Q: The target is the core-binding (CB) domain-containing protein from Acinetobacter.

Target sequence: MKLPKAIKRGDSWRICVNFNNKRHTSTHDTEKQATEWAARKLIELKDADKNKDNNQLPQHTYKEAIEYYMAHVTPKKKGARWETLRYKKLLRENVDLVNTYLEDLKPIQFSQFRDKRLKEVTSTSVNREMELLSAVLHHAIRELGWLRAPYDYC

Starting minibinder: GGLSGWERMMAMLLLREIARELGIPYSEEEFEARIDELREEIREYVRNPESEAESYARMREYLERRNRQ

In silico complex, binder last:
């Protein structure tokens, strides 16, 4: 672990820890105390940053994401009426899926949706339904921050 | 050449699930690289229900091996 260097200021030692573009400064009676403070502070800041990411994502259901999309995105599209009707049908017919929190969604849930729908409609129609479902998740990640991408998971 | 919109959704969910199981983080650059490397396994997973478990296991093993490097 690389630590910042303490600087002597009169009878005391000042040290500065930079983390996520914020400075944390402290003054101590000895160089050793300053260095120990900096080490402890860095560990504390890294732990708090990790916990903040884990605890501050809003818990939203897929239903909430679909409803948001229907209210704010779908109306701006050509074919908005048909897309809205399709989302309403998805919400009505897939209660367990849409009531799942976004962070709890599993790939198997979408595989099961696809397999069930393939028994009822053509593969082209299932692909269209899967694209409607994916558009909502894509929006929730990139525009709303309601769902983390894998590269943000720690 | 890449995955379709919903195939990419599945890639994202698969990588998230495997990363959670393995306790590994991914950067955005690593995410795109892993999707590119696993493209055919992701397609196998999404197209073939009967082989989903096997495809998942191969993806998990690959990501575990890559993480050691």

A: Every structure and outcome here is a computed prediction, with no experimental measurement behind it.

Q: The first mutant is M10L. The binder's Met10, in helix 1, rests against the target's Pro107 and Phe110. What happens?

A: Predicted affinity is lower, so the starting design remains the reference. Leu10 touches the same residues, but neighboring Met9 shifts from target Phe110 toward His138. Branched leucine may fit this patch less comfortably than flexible methionine.

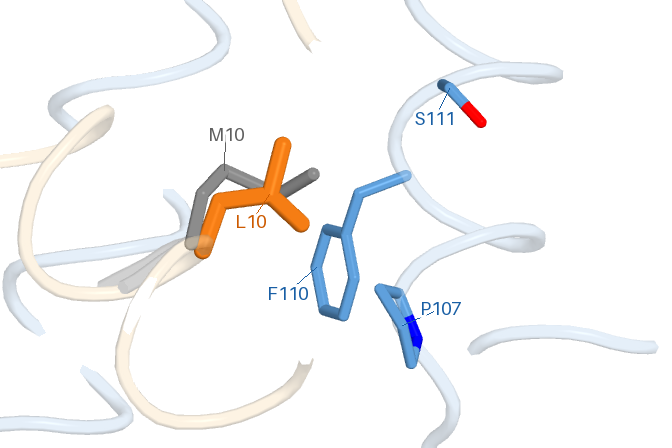
M10L beside target Pro107, Phe110 and Ser111, with the old side chain gray, the new one orange and target residues blue. Here and below, any dashes link polar atoms that lie close in one sampled model; some don't hold up in repeat predictions, and the text doesn't count them.

Q: What about M9F+P25D+V46F? Met9 lies against target Phe110, Ser134 and Leu137, loop residue Pro25 has no lasting contact, and the backbone of Val46, in helix 2, hydrogen-bonds to target Arg114.

A: This mutant ranks far lower, and its placement on the target is uncertain. Either phenylalanine could crowd the interface, but no single edit can be blamed.

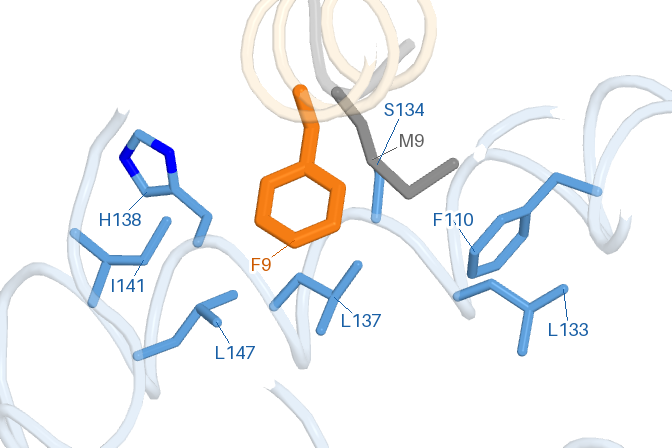
M9F laid onto the earlier design's pose, near target Phe110, Ser134, Leu137 and His138.

Q: In helix 1, Gly5 only grazes target Glu131 and Ser134. How does G5S fare?

A: The ranking hardly moves, and the reference stays. Ser5 grazes the same pair, so there seems to be room for a small side chain but little to gain.

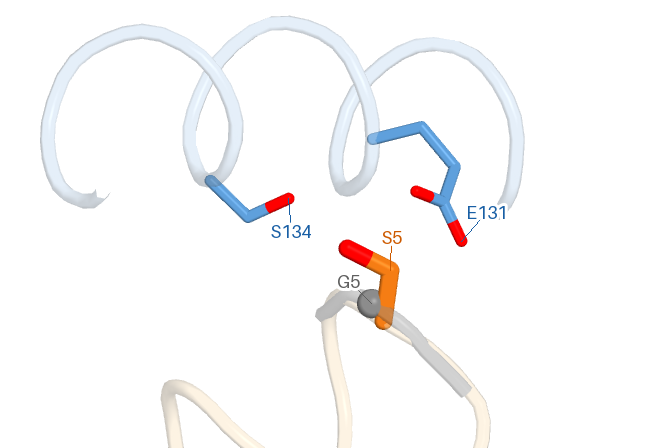
G5S near target Glu131 and Ser134.

Q: E52R reverses a charge in helix 3. Glu52 hydrogen-bonds to target Ser111 and forms a salt bridge with Arg114, while sitting near the negative Asp115.

A: Predicted affinity is far higher, and this becomes the reference. Arg52 lies against target Ile108 and Ser111 and forms a salt bridge with Asp115. Binder Trp6 gains contact with target Arg114 and Tyr45 bonds to the backbone of target Ile108, though Val46 loses its hydrogen bond. Turning repulsion from Asp115 into attraction probably drives the gain.

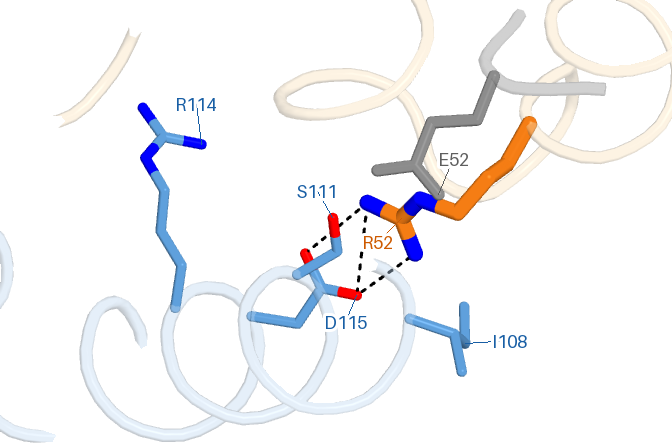
E52R among target Ile108, Ser111, Arg114 and Asp115.

Q: Arg47, in helix 2, sits near another positive charge, the target's Arg114. What does R47W do?

A: It ranks lower. Trp47 leans on Arg114, and binder Trp6 loses a backbone hydrogen bond to target Glu131. The ring's bulk may cost more than removing the repulsion saves.

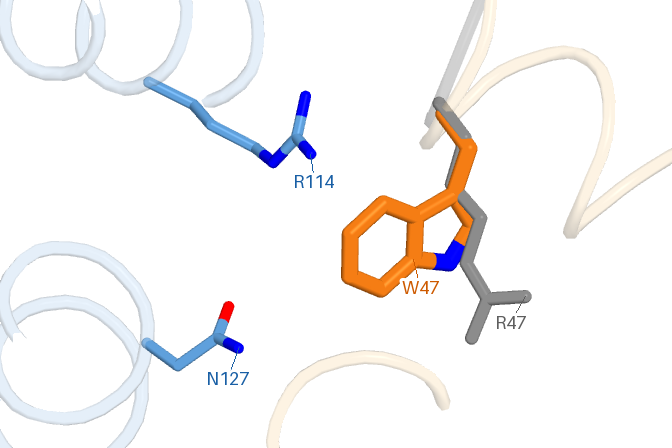
R47W near target Arg114 and Asn127, with the old binder laid onto the new pose.

Q: And I24L, at a loop residue with no consistent target contact?

A: Predicted affinity is about the same, and the edit is not kept. Leu24 also stays off the target. Binder Trp6 again loses its bond to target Glu131, so that bond seems dispensable.

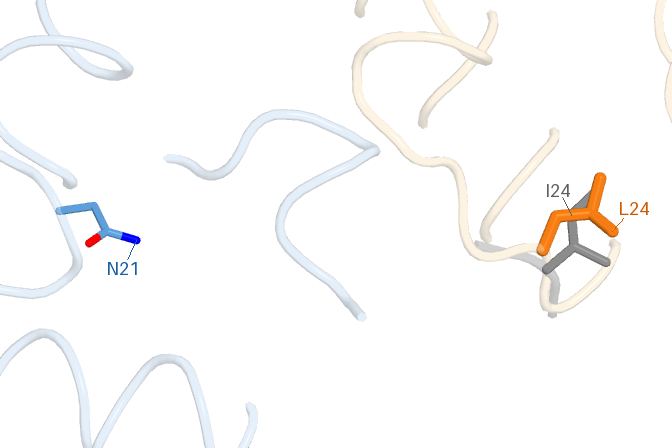
I24L with target Asn21.

Q: Phe31, in helix 2, rests on target Pro150 and Tyr151. What comes of F31E?

A: It ranks level with the reference, which stays. Glu31 makes no lasting contact, and binder Arg16 and Arg20 lose bonds to target Leu105 and Glu103, respectively, while Glu17 gains contact with target Lys106. This edge of the interface appears forgiving.

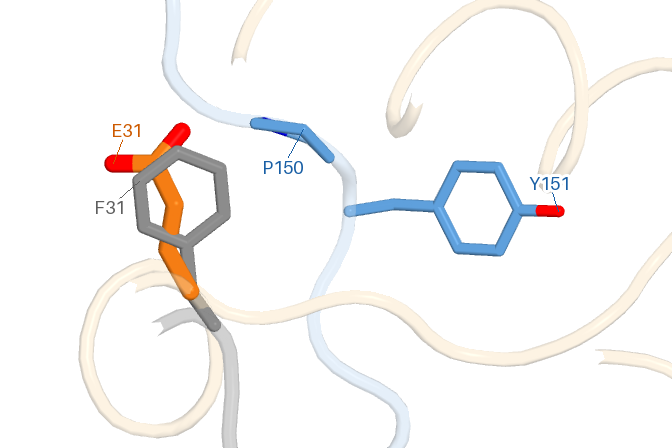
F31E beside target Pro150 and Tyr151.

Q: Leu13, in helix 1, nestles against target Pro107 and Phe110. How about L13Y?

A: Predicted affinity is much lower. Tyr13 hydrogen-bonds to the backbone of target Leu102 and touches Leu105, Pro107 and Leu137, but no longer Phe110. Binder Arg20 also loses its bond to the backbone of target Glu103. The long, rigid ring probably fits poorly where leucine sits snugly, despite its new contacts.

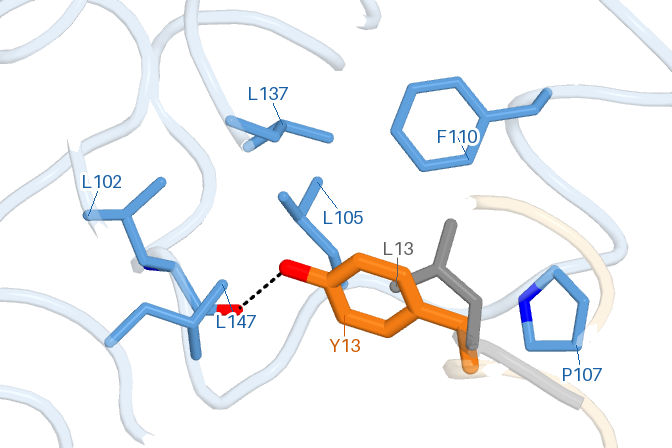
L13Y among target Leu102, Leu105, Pro107, Phe110 and Leu137.

Q: Next is S4Y+Y26M+F31L. In the loops, Ser4 brushes target Glu131, and Tyr26 brushes Tyr151, Asp152 and Tyr153. Phe31 rests on target Pro150 and Tyr151.

A: The ranking is essentially unchanged, and none is carried forward. Tyr4 finds no stable contact, Met26 skims target Tyr151 and Cys154, and Leu31 only skims Pro150 and Tyr151. These peripheral positions seem to contribute little, unless their effects cancel.

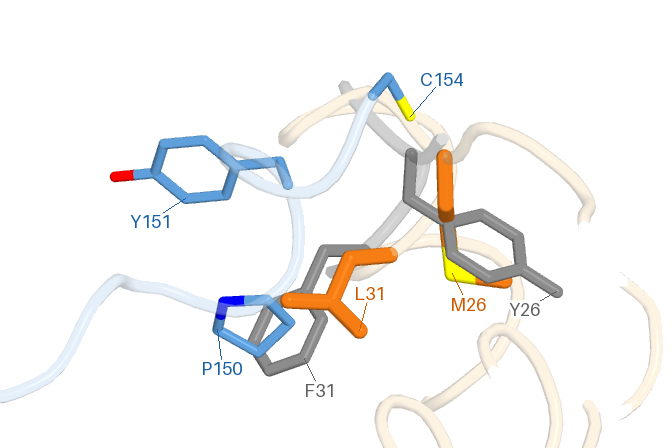
Y26M and F31L near target Pro150, Tyr151 and Cys154.

Q: R47K keeps the positive charge that Arg47 holds near target Arg114. Does it matter?

A: Predicted affinity is similar, so Arg47 stays. Lys47 hardly reaches Arg114, and binder Trp6 loses its bond to target Glu131. A flexible side chain seems easier to accommodate here than tryptophan.

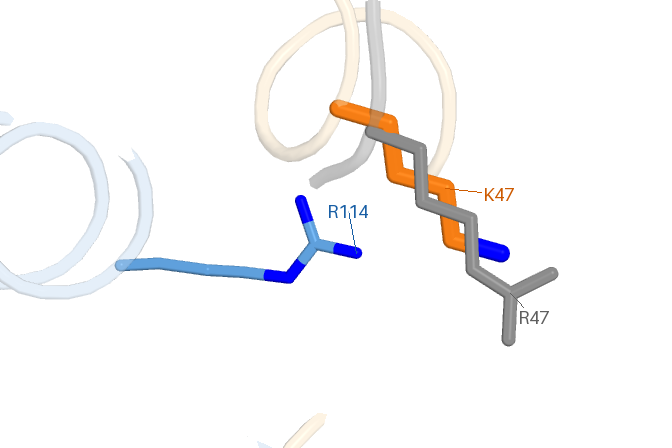
R47K near target Arg114.

Q: Consider R16N+P25Q+R52Q. Arg16, in helix 1, bonds to the backbone of target Leu102 and Leu105 and touches Glu103 and Pro150. Pro25 is off the interface, while Arg52 touches target Ile108 and Ser111 and pairs with Asp115.

A: The mutant ranks far lower. Asn16 touches only target Tyr151, Gln25 stays clear, and Gln52 hydrogen-bonds to target Ser111 without a salt bridge. Binder Arg20 loses its salt bridge to target Glu103 too. Giving up the Asp115 pairing is a plausible cause, though the edits are not separated.

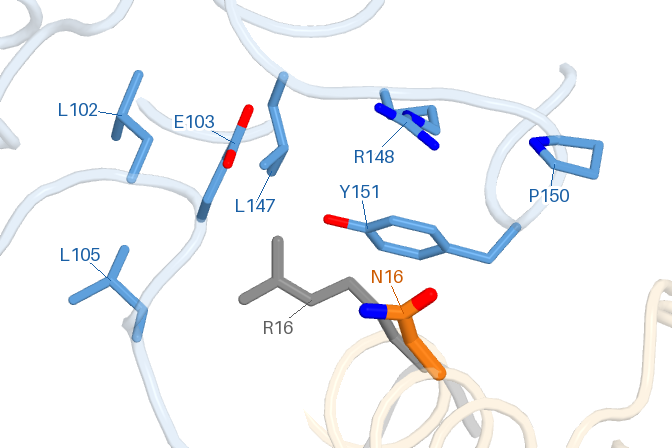
R16N near target Leu102, Glu103, Leu105, Pro150 and Tyr151.

Q: What of G2S+G5D+W6F? Gly2 has no regular contact, and Gly5 grazes target Glu131 and Ser134. Trp6, in helix 1, covers target Arg114, Asn127, Met130 and Glu131, with a backbone bond to the last.

A: There is no clear change in rank, so the reference holds. Ser2 stays free, Asp5 makes a backbone hydrogen bond with target His138, and Phe6 settles on target Phe110, Met130 and Ser134. A smaller aromatic ring apparently can serve here, at least alongside these edits.

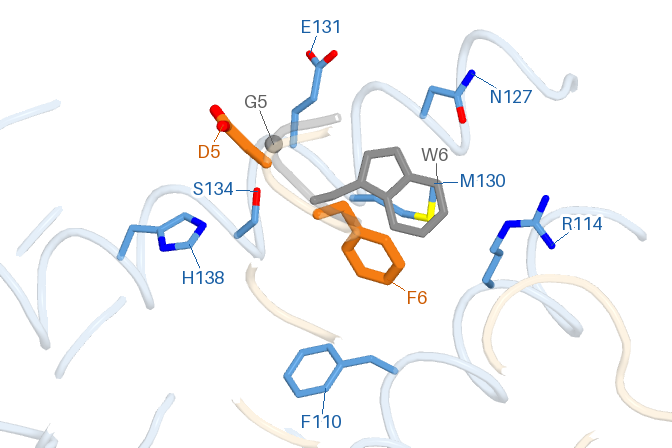
W6F and G5D near target Phe110, Met130, Glu131, Ser134 and His138.

Q: R16A removes the side chain that bonds to the backbone of target Leu102 and Leu105 and touches Glu103 and Pro150. What follows?

A: Predicted affinity stays about level, and Arg16 is retained. Ala16 touches only Pro150, and binder Arg20 loses its bonds to Glu103. These polar links may add little because water competes for them. That also points toward R52Q in the earlier triple mutant, although asparagine at 16 could carry its own cost.

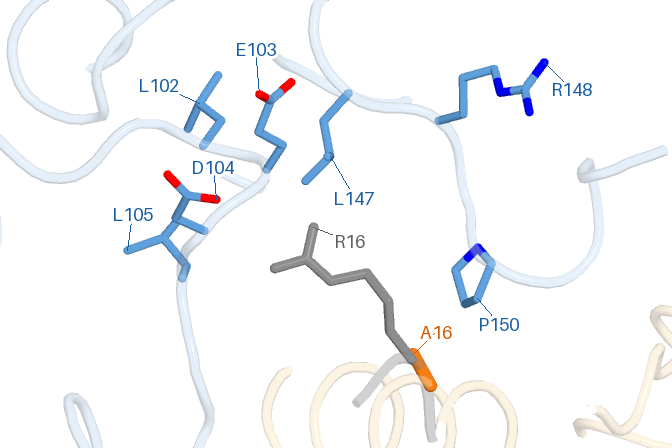
R16A near target Leu102, Glu103, Leu105 and Pro150.

Q: Now take E17Q+F31W+V46A. Glu17, in helix 1, touches target Pro107, Phe31 rests on Pro150 and Tyr151, and Val46 lightly meets Ser111, Arg114 and Asp115.

A: It ranks higher and becomes the reference, with all three edits. Gln17 still touches Pro107, Trp31 lies on Tyr151, and Ala46 skims Ser111 and Arg114. Binder Leu13 gains contact with target Leu105. The helices may seat slightly differently, but the contacts do not reveal which edit helps.

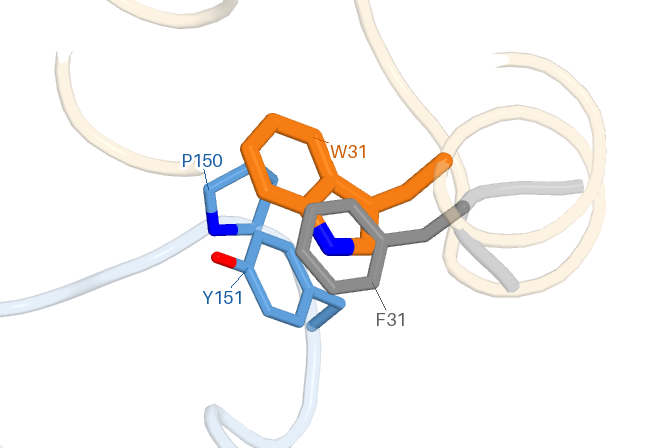
F31W beside target Pro150 and Tyr151.

Q: With Ala46 just skimming target Ser111 and Arg114, how does A46Q compare?

A: Predicted affinity is lower. Gln46 presses on both and hydrogen-bonds to Ser111, but binder Pro49 loses contact with target Asp115. The longer side chain may prop the start of helix 3 away from the target.

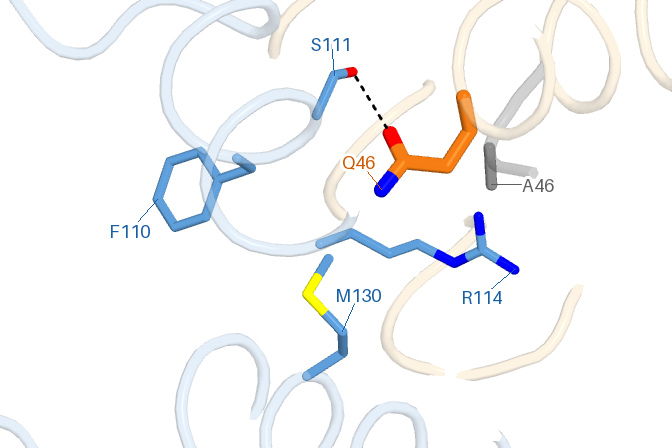
A46Q among target Phe110, Ser111, Arg114 and Met130.

Q: What about L13M+Y45E+A46V? Leu13 sits against target Leu105, Pro107 and Phe110. Tyr45, in helix 2, rests on target Pro107 and bonds to the backbone of Ile108, while Ala46 skims Ser111 and Arg114.

A: That combination ranks much lower. Met13 keeps those partners and adds target Lys106, Glu45 only bonds to target Ser111, and Val46 makes glancing contacts. Binder Arg16 and Arg20 also lose bonds around target Glu103. Removing the tyrosine's cover over Pro107 is a plausible cause, but it is not isolated.

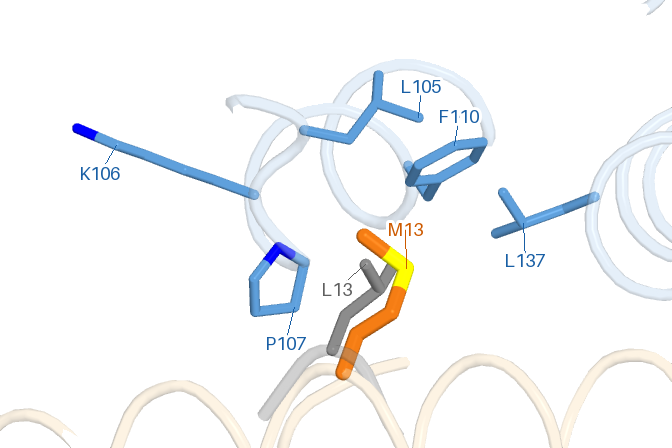
L13M among target Leu105, Lys106, Pro107, Phe110 and Leu137.

Q: Leu14, in helix 1, touches only target Pro107. What happens with L14R?

A: Predicted affinity is far lower. Arg14 scarcely reaches Pro107, and binder Arg16 and Arg20 lose their salt bridges to target Glu103. Since R16A tolerates similar losses, the likelier problem is a charge replacing nonpolar packing around the proline, perhaps also between the binder's helices.

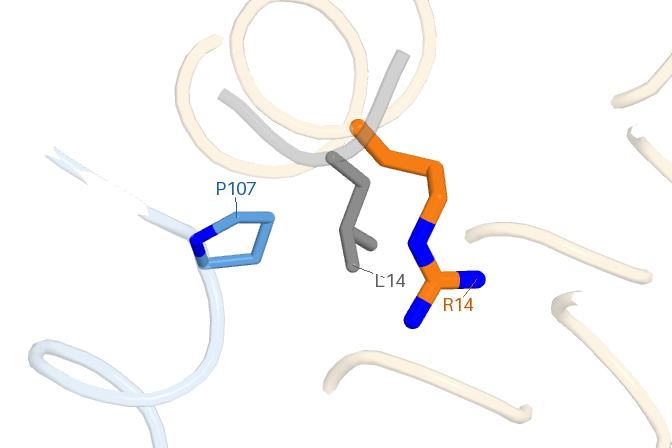
L14R beside target Pro107.

Q: R52E restores the starting residue where Arg52 touches target Ser111 and pairs with Asp115. How does it rank?

A: Far lower. Glu52 regains its hydrogen bond to Ser111 and salt bridge with target Arg114, but again sits near Asp115. This mirrors E52R and supports the idea that complementing Asp115 matters more than pairing with Arg114.

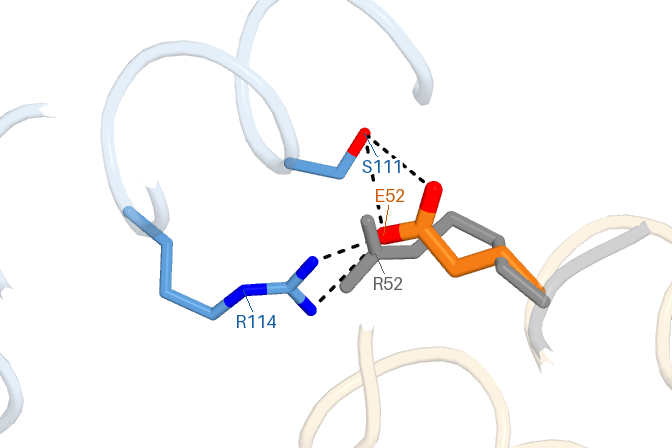
R52E near target Ser111 and Arg114, with the old binder laid onto the new pose.

Q: Arg47 now touches target Arg114 despite their like charges. What does R47Q do?

A: Predicted affinity is effectively unchanged, and the reference stands. Gln47 keeps the contact, while binder Gly5 gains a backbone bond to target Glu131 and Trp6 reaches target Asn127. Charge seems to matter little at 47.

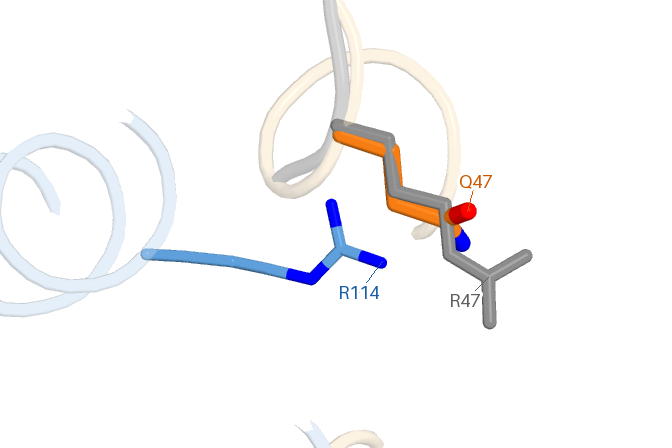
R47Q beside target Arg114.

Q: Which design is best overall?

A: The one carrying E17Q+F31W+V46A+E52R. It ranks far higher than the start, and its interface is predicted with confidence.

Final sequence: GGLSGWERMMAMLLLRQIARELGIPYSEEEWEARIDELREEIREYARNPESRAESYARMREYLERRNRQ

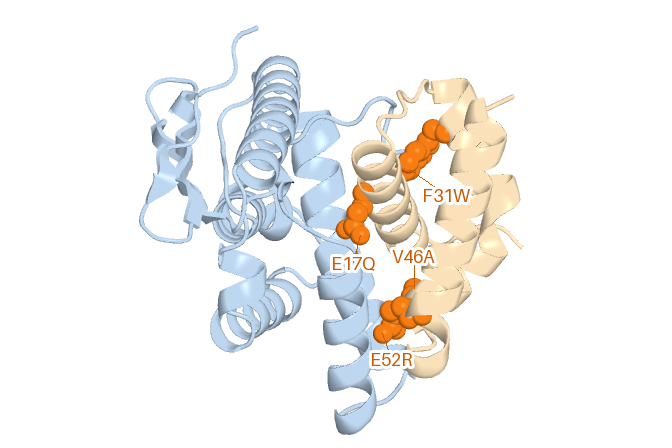
The final complex, with the target pale blue, the binder pale orange and side chains that differ from the start as orange spheres.

Q: What does this target want from a binder?

A: The predictions favor a close nonpolar fit around the target's Pro107 and Phe110, supplied by binder Met10, Leu13 and Leu14. Met9 and Tyr45 flank that patch, though neither is edited alone, and an aromatic residue at 6 covers target Met130. The clearest polar preference is for arginine at 52, facing target Asp115. A small residue appears to suit 46, and lysine, glutamine and arginine serve about equally at 47. Binder positions 5, 16, 24 and 31 tolerate the single edits tried.

The predictions argue against leucine at 10, tyrosine at 13, arginine at 14, glutamine at 46, tryptophan at 47 and glutamate at 52. On this surface, a new hydrogen bond does not appear to make up for a poor fit or a misplaced charge.